The binder covers a largely β-stranded surface of a DUF4258 domain-containing protein from the Parcubacteria group. Aliphatic and aromatic side chains on these strands mingle with charged ones, and the site extends to a helix and to the target's C-terminal leucine. The binder is a nanobody, numbered sequentially along its chain, as is the target. All structures and outcomes described here are computed predictions that have not been verified by measurement.

Target sequence: MIIFTNHALKRMRERKVSRAQVLETIKNPEIEIVEDGNIKLARRGFAGKSLEVAIENGGNKTIVITLYWL

Starting nanobody, the initial running best: QVQLVESGGGLVQAGGSLRLSCAASGYTSSIRRMGWYRQAPGKERELVAGIFSGDGSTYYADSVKGRFTISRDNAKNTVYLQMNSLKPEDTAVYYCAAQVRGRYYEDYWGQGTQVTVSS

A model of the two together, with the target as the first chain:
């Protein structure tokens, strides 16, 4: 189950990132980076730009923390 | 917590070169990546180039690939943007940004430096 925080939703509006782009990045990442704790950074390319999504995994939940274009 | 100071902007003829510098100070150990963005009048701020603190890998906007090079001097906490083969469409205010580690991976921004490319 994927949950979007209010912070992530705000960043999606500000940075013009669609829900579909976030979900595709999480489901089919080209690169994954394990950070401290239960945090992962998932990265995937879209039309010559790369999206990176910070997620926190907790049991059966995946929490979208933030996202940004690289 | 992090302060960024840009320098090196100015007026240059088309085909010329400029080198921008961005010195980081403060809580610099938390910086995950640094980069350059630009904003021309009437346009949205756009990515130019970035560099990761960890492995030093770089990334570029398509419009600048092959012309601009980002580099880092870790001893000085300074990032550089070498801009070659400048075009009038590169005219913009250039901003340094640093992403810091934390819950939200937030960005800190410099005040910007003007680059003007005359034809």

## Mutant 1

If Phe52→His and Asp107→Tyr are introduced, the predicted verdict for binding is severe impairment. In the binder, Phe52 of CDR2 rests against target Leu70, while Asp107 of CDR3 grazes target Arg15. The more polar histidine may suit leucine poorly, but the mutant cannot be placed reliably and neither substitution is isolated.

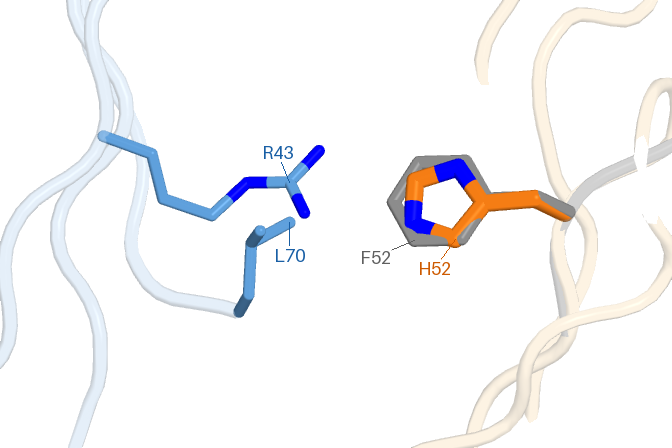
Phe52→His overlaid on the earlier pose near target Arg43 and Leu70, with the old side chain gray, the new one orange and target residues blue. The close-ups each come from a single predicted structure, whose polar contacts are dashed; the description keeps to bonds found in a majority of the models.

## Mutant 2

With Arg33→Lys, Phe52→Lys and Tyr104→Asn, modelled affinity is far lower than that of the running best. Binder Arg33 of CDR1 lies against target Tyr68 and Leu70, Phe52 shares that leucine, and Tyr104 of CDR3 covers target His7 and Ile65. No dependable pose emerges, plausibly because two aromatic packing surfaces disappear together.

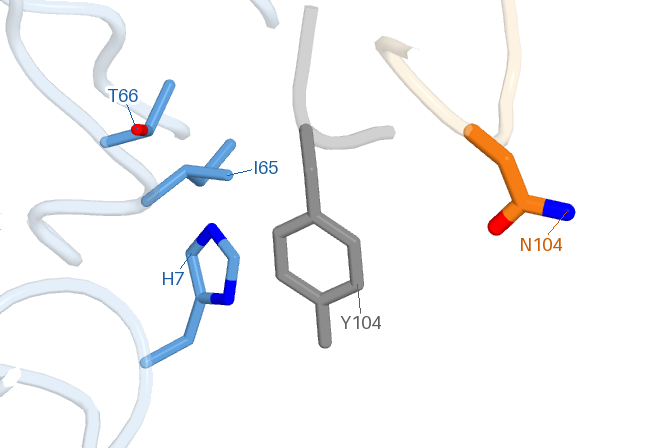
Tyr104→Asn overlaid on the earlier pose, with target His7, Ile65 and Thr66.

## Mutant 3

The complex bearing Phe52→Gln and Tyr104→Asn is predicted to be much looser. Binder Arg33 is retained this time, yet the binding mode is still uncertain. Polar amides are probably poor replacements for rings that meet target Leu70, His7 and Ile65.

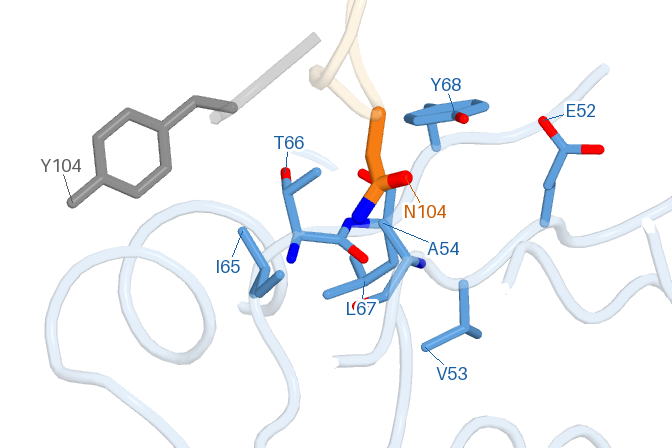
Tyr104→Asn superimposed on the earlier pose, with target residues including Ala54, Ile65 and Tyr68.

## Mutant 4

The model says Ser53→Ile, Gln99→Pro and Arg103→Ser greatly weaken the interface. Binder Ser53 has no consistent partner, whereas Gln99 leans on target Tyr68 and Arg103 forms a salt bridge with target Glu56. Proline restricts the backbone and might distort CDR3, although there is no trustworthy pose to confirm this.

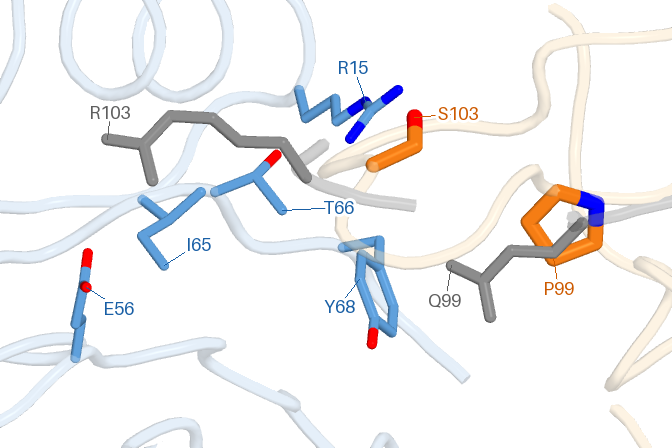
Arg103→Ser and Gln99→Pro overlaid on the earlier pose, with target residues including Glu56 and Tyr68.

## Mutant 5

After Phe52→Ile and Tyr59→Val, computed binding deteriorates. Both original rings contact target Leu70. Ile52 keeps that contact, but Val59 meets target Trp69 instead, and the binder shifts.

Binder Tyr37 gains a hydrogen bond to target Arg15, and binder Glu44 a salt bridge to target Arg13. However, binder Arg33 and Leu47 leave target Leu70, Arg33 approaches the like-charged target Arg15, and binder Arg103 loses target Glu56. The smaller side chains may hold the terminal leucine less well, a loss the new polar contacts apparently do not repay.

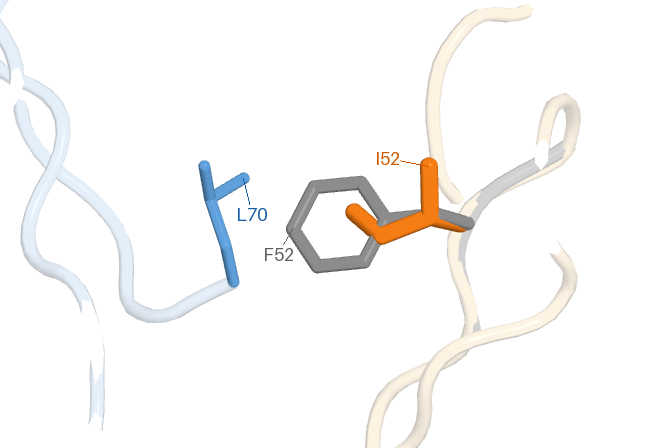
Phe52→Ile beside target Leu70, with the old binder laid onto the new pose.

## Mutant 6

The expected effect of Tyr59→Thr, Arg103→Lys and Tyr104→Arg on binding is strongly negative. Lysine could in principle still pair with target Glu56, but the rings against target Leu70, His7 and Ile65 are gone. Lost packing is a likely cause, though the new contacts cannot be assigned.

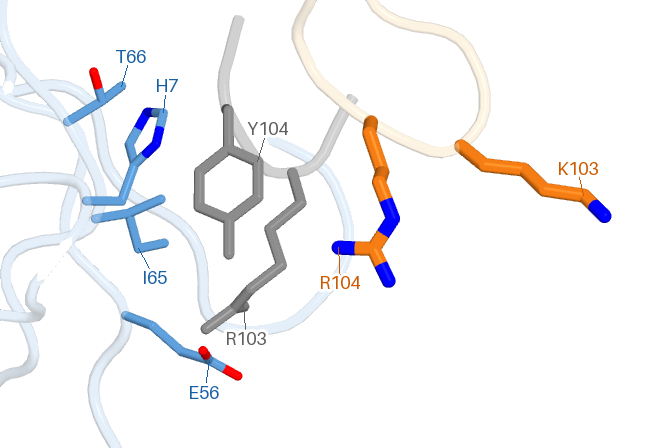
Tyr104→Arg and Arg103→Lys overlaid on the earlier pose, with target His7, Glu56, Ile65 and Thr66.

## Mutant 7

Introducing Tyr104→Gln, Tyr105→Ser and Glu106→Gly is predicted to impair binding severely. Binder Tyr105 lies across target Ile39, Leu41, Ala54 and Thr66 and hydrogen-bonds to target Glu35, while Glu106 pairs with target Arg11. Removing both side chains along with the Tyr104 ring probably strips CDR3 of its main grip, and no convincing pose remains.

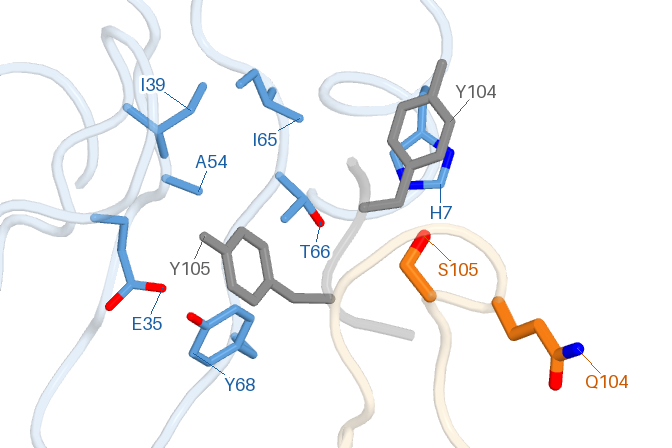
Tyr105→Ser and Tyr104→Gln superimposed on the earlier pose, with target residues including His7, Glu35, Ile39 and Ile65.

## Mutant 8

The mutant carrying Arg33→His and Gly102→Arg has far lower predicted affinity. Histidine may not span target Tyr68 and Leu70 as the long arginine does. Binder Gly102 makes no lasting contact but could give CDR3 necessary flexibility. With the complex poorly defined, either explanation remains possible.

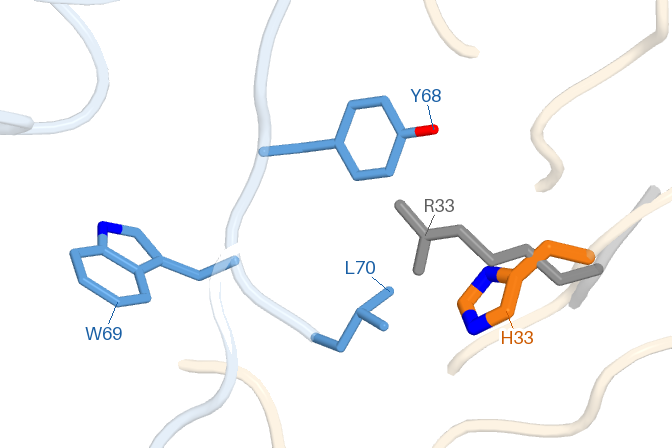
Arg33→His overlaid on the earlier pose, with target Tyr68, Trp69 and Leu70.

## Mutant 9

With Arg33→His, Gln99→Asn and Gly102→Arg, the modelled complex is much looser than with the running best. This repeats the preceding pair and also shortens the amide that touches target Tyr68. Placement is again unreliable, and because the pair already fares badly, little can be inferred about Asn99.

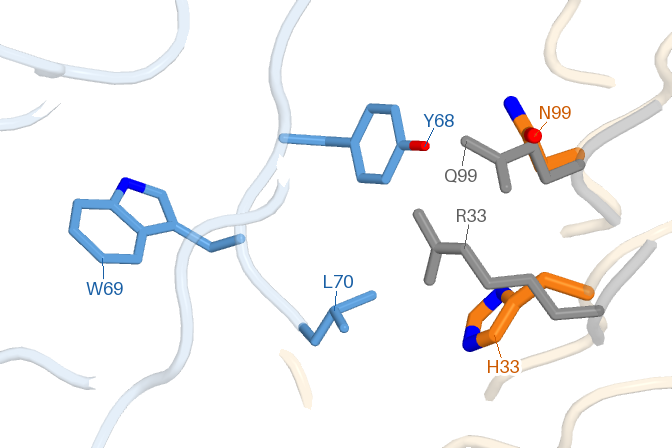
Arg33→His and Gln99→Asn laid onto the earlier pose, with target Tyr68, Trp69 and Leu70.

## Mutant 10

According to the model, Arg103→Leu, Tyr105→Phe and Asp107→Glu strengthen the interface. Leu103 gives up the salt bridge to target Glu56 and only brushes target Ile65. Phe105 loses the hydrogen bond to target Glu35 and the contact with target Thr66, but sits against target Glu35, Ile39, Leu41, Ala54 and Tyr68. The longer Glu107 skims target Tyr68 and Trp69 as well as Arg15, and binder Tyr37 now meets target Leu70.

Added packing may offset the lost polar bonds, but the contacts do not identify which substitution helps. All three are carried forward in the new running best.

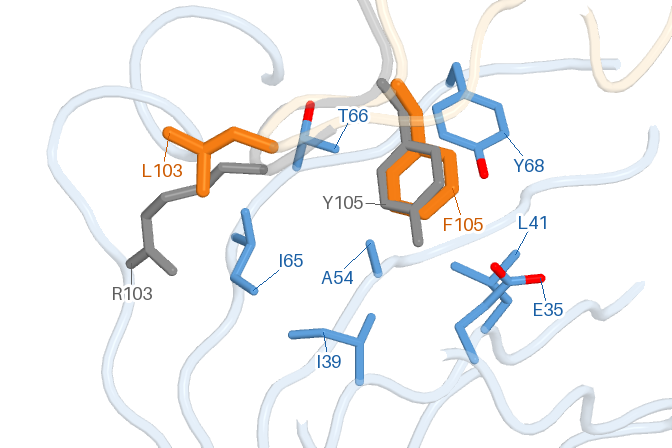
Tyr105→Phe and Arg103→Leu, with target residues including Glu35, Leu41, Ile65 and Tyr68.

## Mutant 11

After Tyr59→Ile and Glu106→Arg, predicted binding deteriorates sharply. One substitution removes a ring from target Leu70, and the other reverses the charge facing target Arg11. Repulsion in place of a salt bridge is a reasonable explanation, although the mutant's geometry is uncertain.

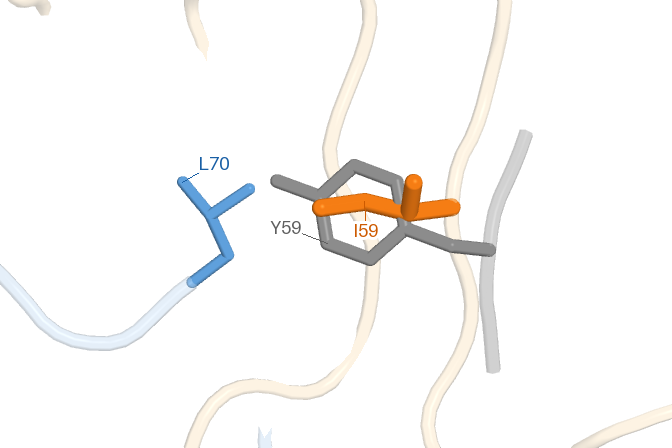
Tyr59→Ile beside target Leu70.

## Mutant 12

The computed effect of Phe52→Tyr, Gln99→Phe and Glu107→Ser on binding is strongly negative. In the running best, Gln99 rests on target Tyr68, while Phe52 only grazes target Arg43 and Leu70, and Glu107 is similarly peripheral. Added bulk or lost charge might matter, but without a credible pose the contacts leave the result unexplained.

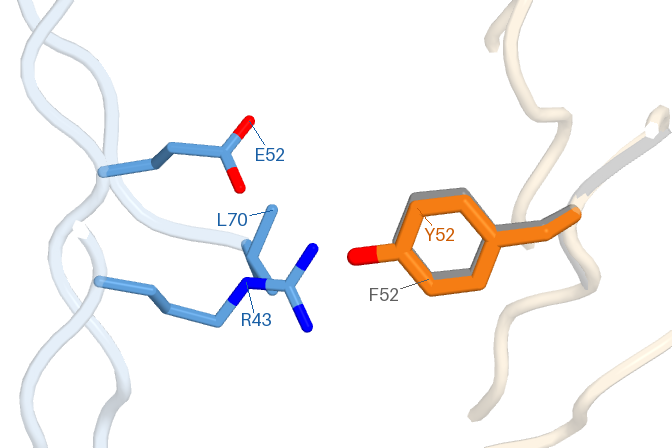
Phe52→Tyr overlaid on the earlier pose, with target Arg43, Glu52 and Leu70.

## Mutant 13

If Arg32→Tyr and Tyr104→Leu are introduced, severe impairment of binding is expected. Binder Arg32 forms a salt bridge with target Glu52 despite lying near target Arg43. Tyrosine cannot keep that bridge, and leucine, though hydrophobic, may cover target His7 and Ile65 less well than a flat ring. The model settles on no clear arrangement.

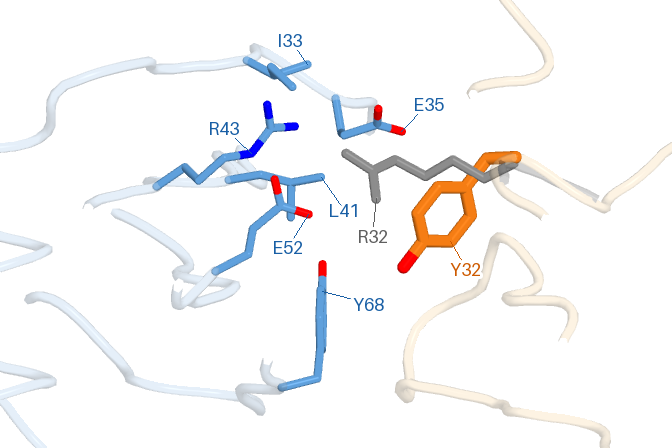
Arg32→Tyr superimposed on the earlier pose, with target residues including Leu41, Arg43 and Glu52.

## Mutant 14

With Tyr104→Asp and Phe105→Asn, computed affinity is far lower. The adjacent rings cover a largely nonpolar patch that includes target Ile39, Leu41, Ala54 and Ile65. Short polar side chains would fill it poorly and be costly to bury, which may be why no reliable complex is found.

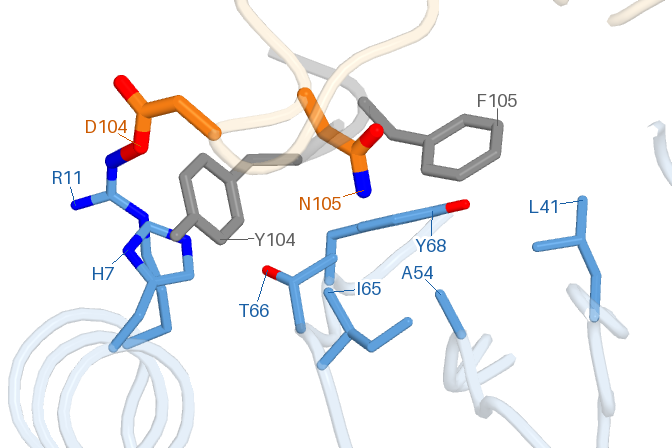
Phe105→Asn and Tyr104→Asp, with target residues including His7, Leu41, Ala54 and Ile65.

## Mutant 15

The complex bearing Arg32→Phe and Tyr59→Arg is expected to be much looser. Target Glu52 loses its charged partner, while the ring beside target Leu70 gives way to a charge. The new contacts are unresolved, but any relief of repulsion from target Arg43 seems insufficient to compensate.

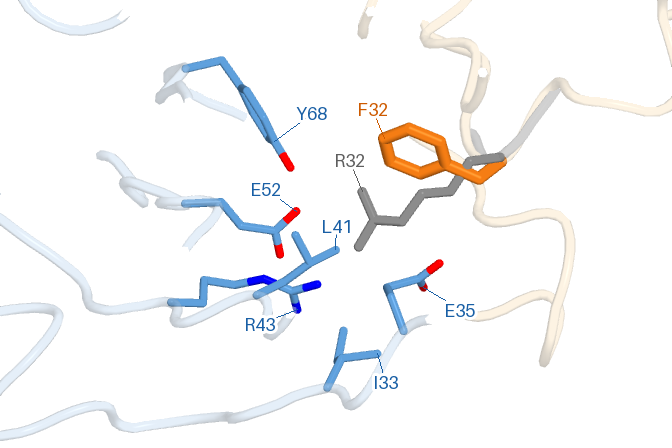
Arg32→Phe overlaid on the earlier pose, with target residues including Leu41, Arg43 and Glu52.

## Mutant 16

The model indicates that Leu103→Val and Phe105→Tyr strengthen the interface. Valine, like leucine, only brushes target Ile65. The restored tyrosine regains the hydrogen bond to target Glu35 and the packing against target Thr66 while keeping all the phenylalanine's partners. Its hydroxyl is a plausible contributor, although the substitutions are not separated. Both pass into the running best.

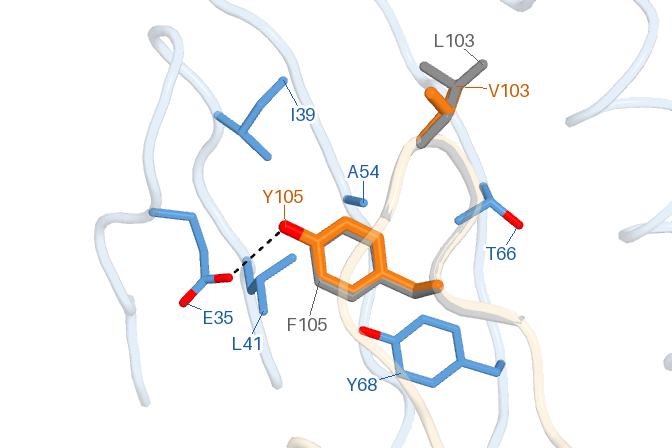
Phe105→Tyr and Leu103→Val, with target residues including Glu35, Leu41, Thr66 and Tyr68.

## Mutant 17

After Phe52→Leu, Tyr104→His and Glu107→Arg, modelled binding deteriorates greatly. In the running best, Phe52 lies against target Arg43, Tyr104 covers target His7 and Ile65, and Glu107 lightly touches target Tyr68 and Trp69. Reduced packing and the charge reversal could each contribute, but the pose is too doubtful to tell.

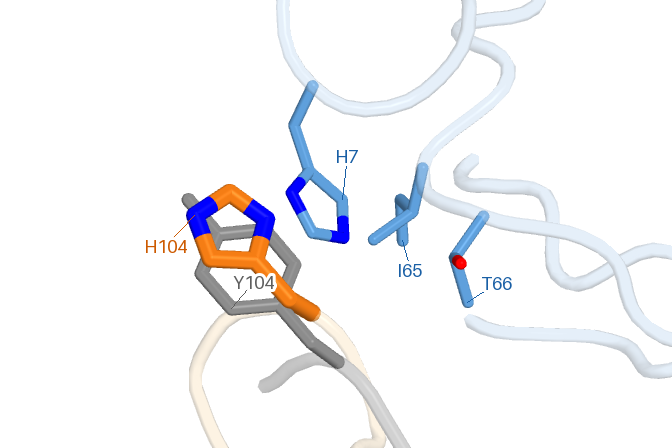
Tyr104→His, with target His7, Ile65 and Thr66.

## The final design

Mutant 16 is the overall best, with a confidently modelled interface and far better predicted binding than the starting nanobody. Its net substitutions are Arg103→Val and Asp107→Glu.

Final sequence: QVQLVESGGGLVQAGGSLRLSCAASGYTSSIRRMGWYRQAPGKERELVAGIFSGDGSTYYADSVKGRFTISRDNAKNTVYLQMNSLKPEDTAVYYCAAQVRGVYYEEYWGQGTQVTVSS

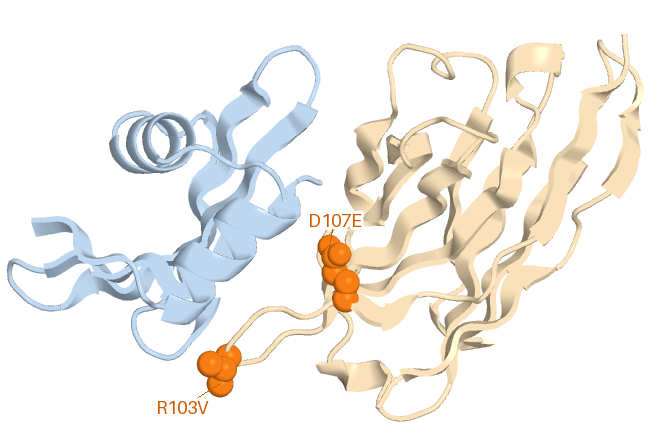
The whole final complex, with the target pale blue, the binder pale orange and the changed side chains, Val103 and Glu107, as orange spheres.

The predictions favor a binder that lays aromatic CDR3 side chains across the target's strands. Tyr104 covers target His7 and Ile65, while Tyr105 fills the patch around target Ile39, Leu41 and Ala54 and hydrogen-bonds to target Glu35. Phenylalanine also appears tolerated at 105. Binder Arg33, Tyr37, Leu47 and Tyr59 supply packing around target Leu70, with binder Phe52 against target Arg43 and binder Gln99 against target Tyr68.

Complementary charges complete the interface: binder Arg32, Glu44, Arg101 and Glu106 pair with target Glu52, Lys16, Glu35 and Arg11, respectively. The bridge to target Glu56 appears dispensable, since a small hydrophobic residue at binder position 103 is favored in combination with glutamate at 107.

The predictions disfavor combinations that replace the binder's rings at 52, 59 or 104, put a small polar residue at 105, alter Arg33 or Gln99, or remove the charge at 32 or 106. Because every mutant combines substitutions, these individual preferences remain inferences.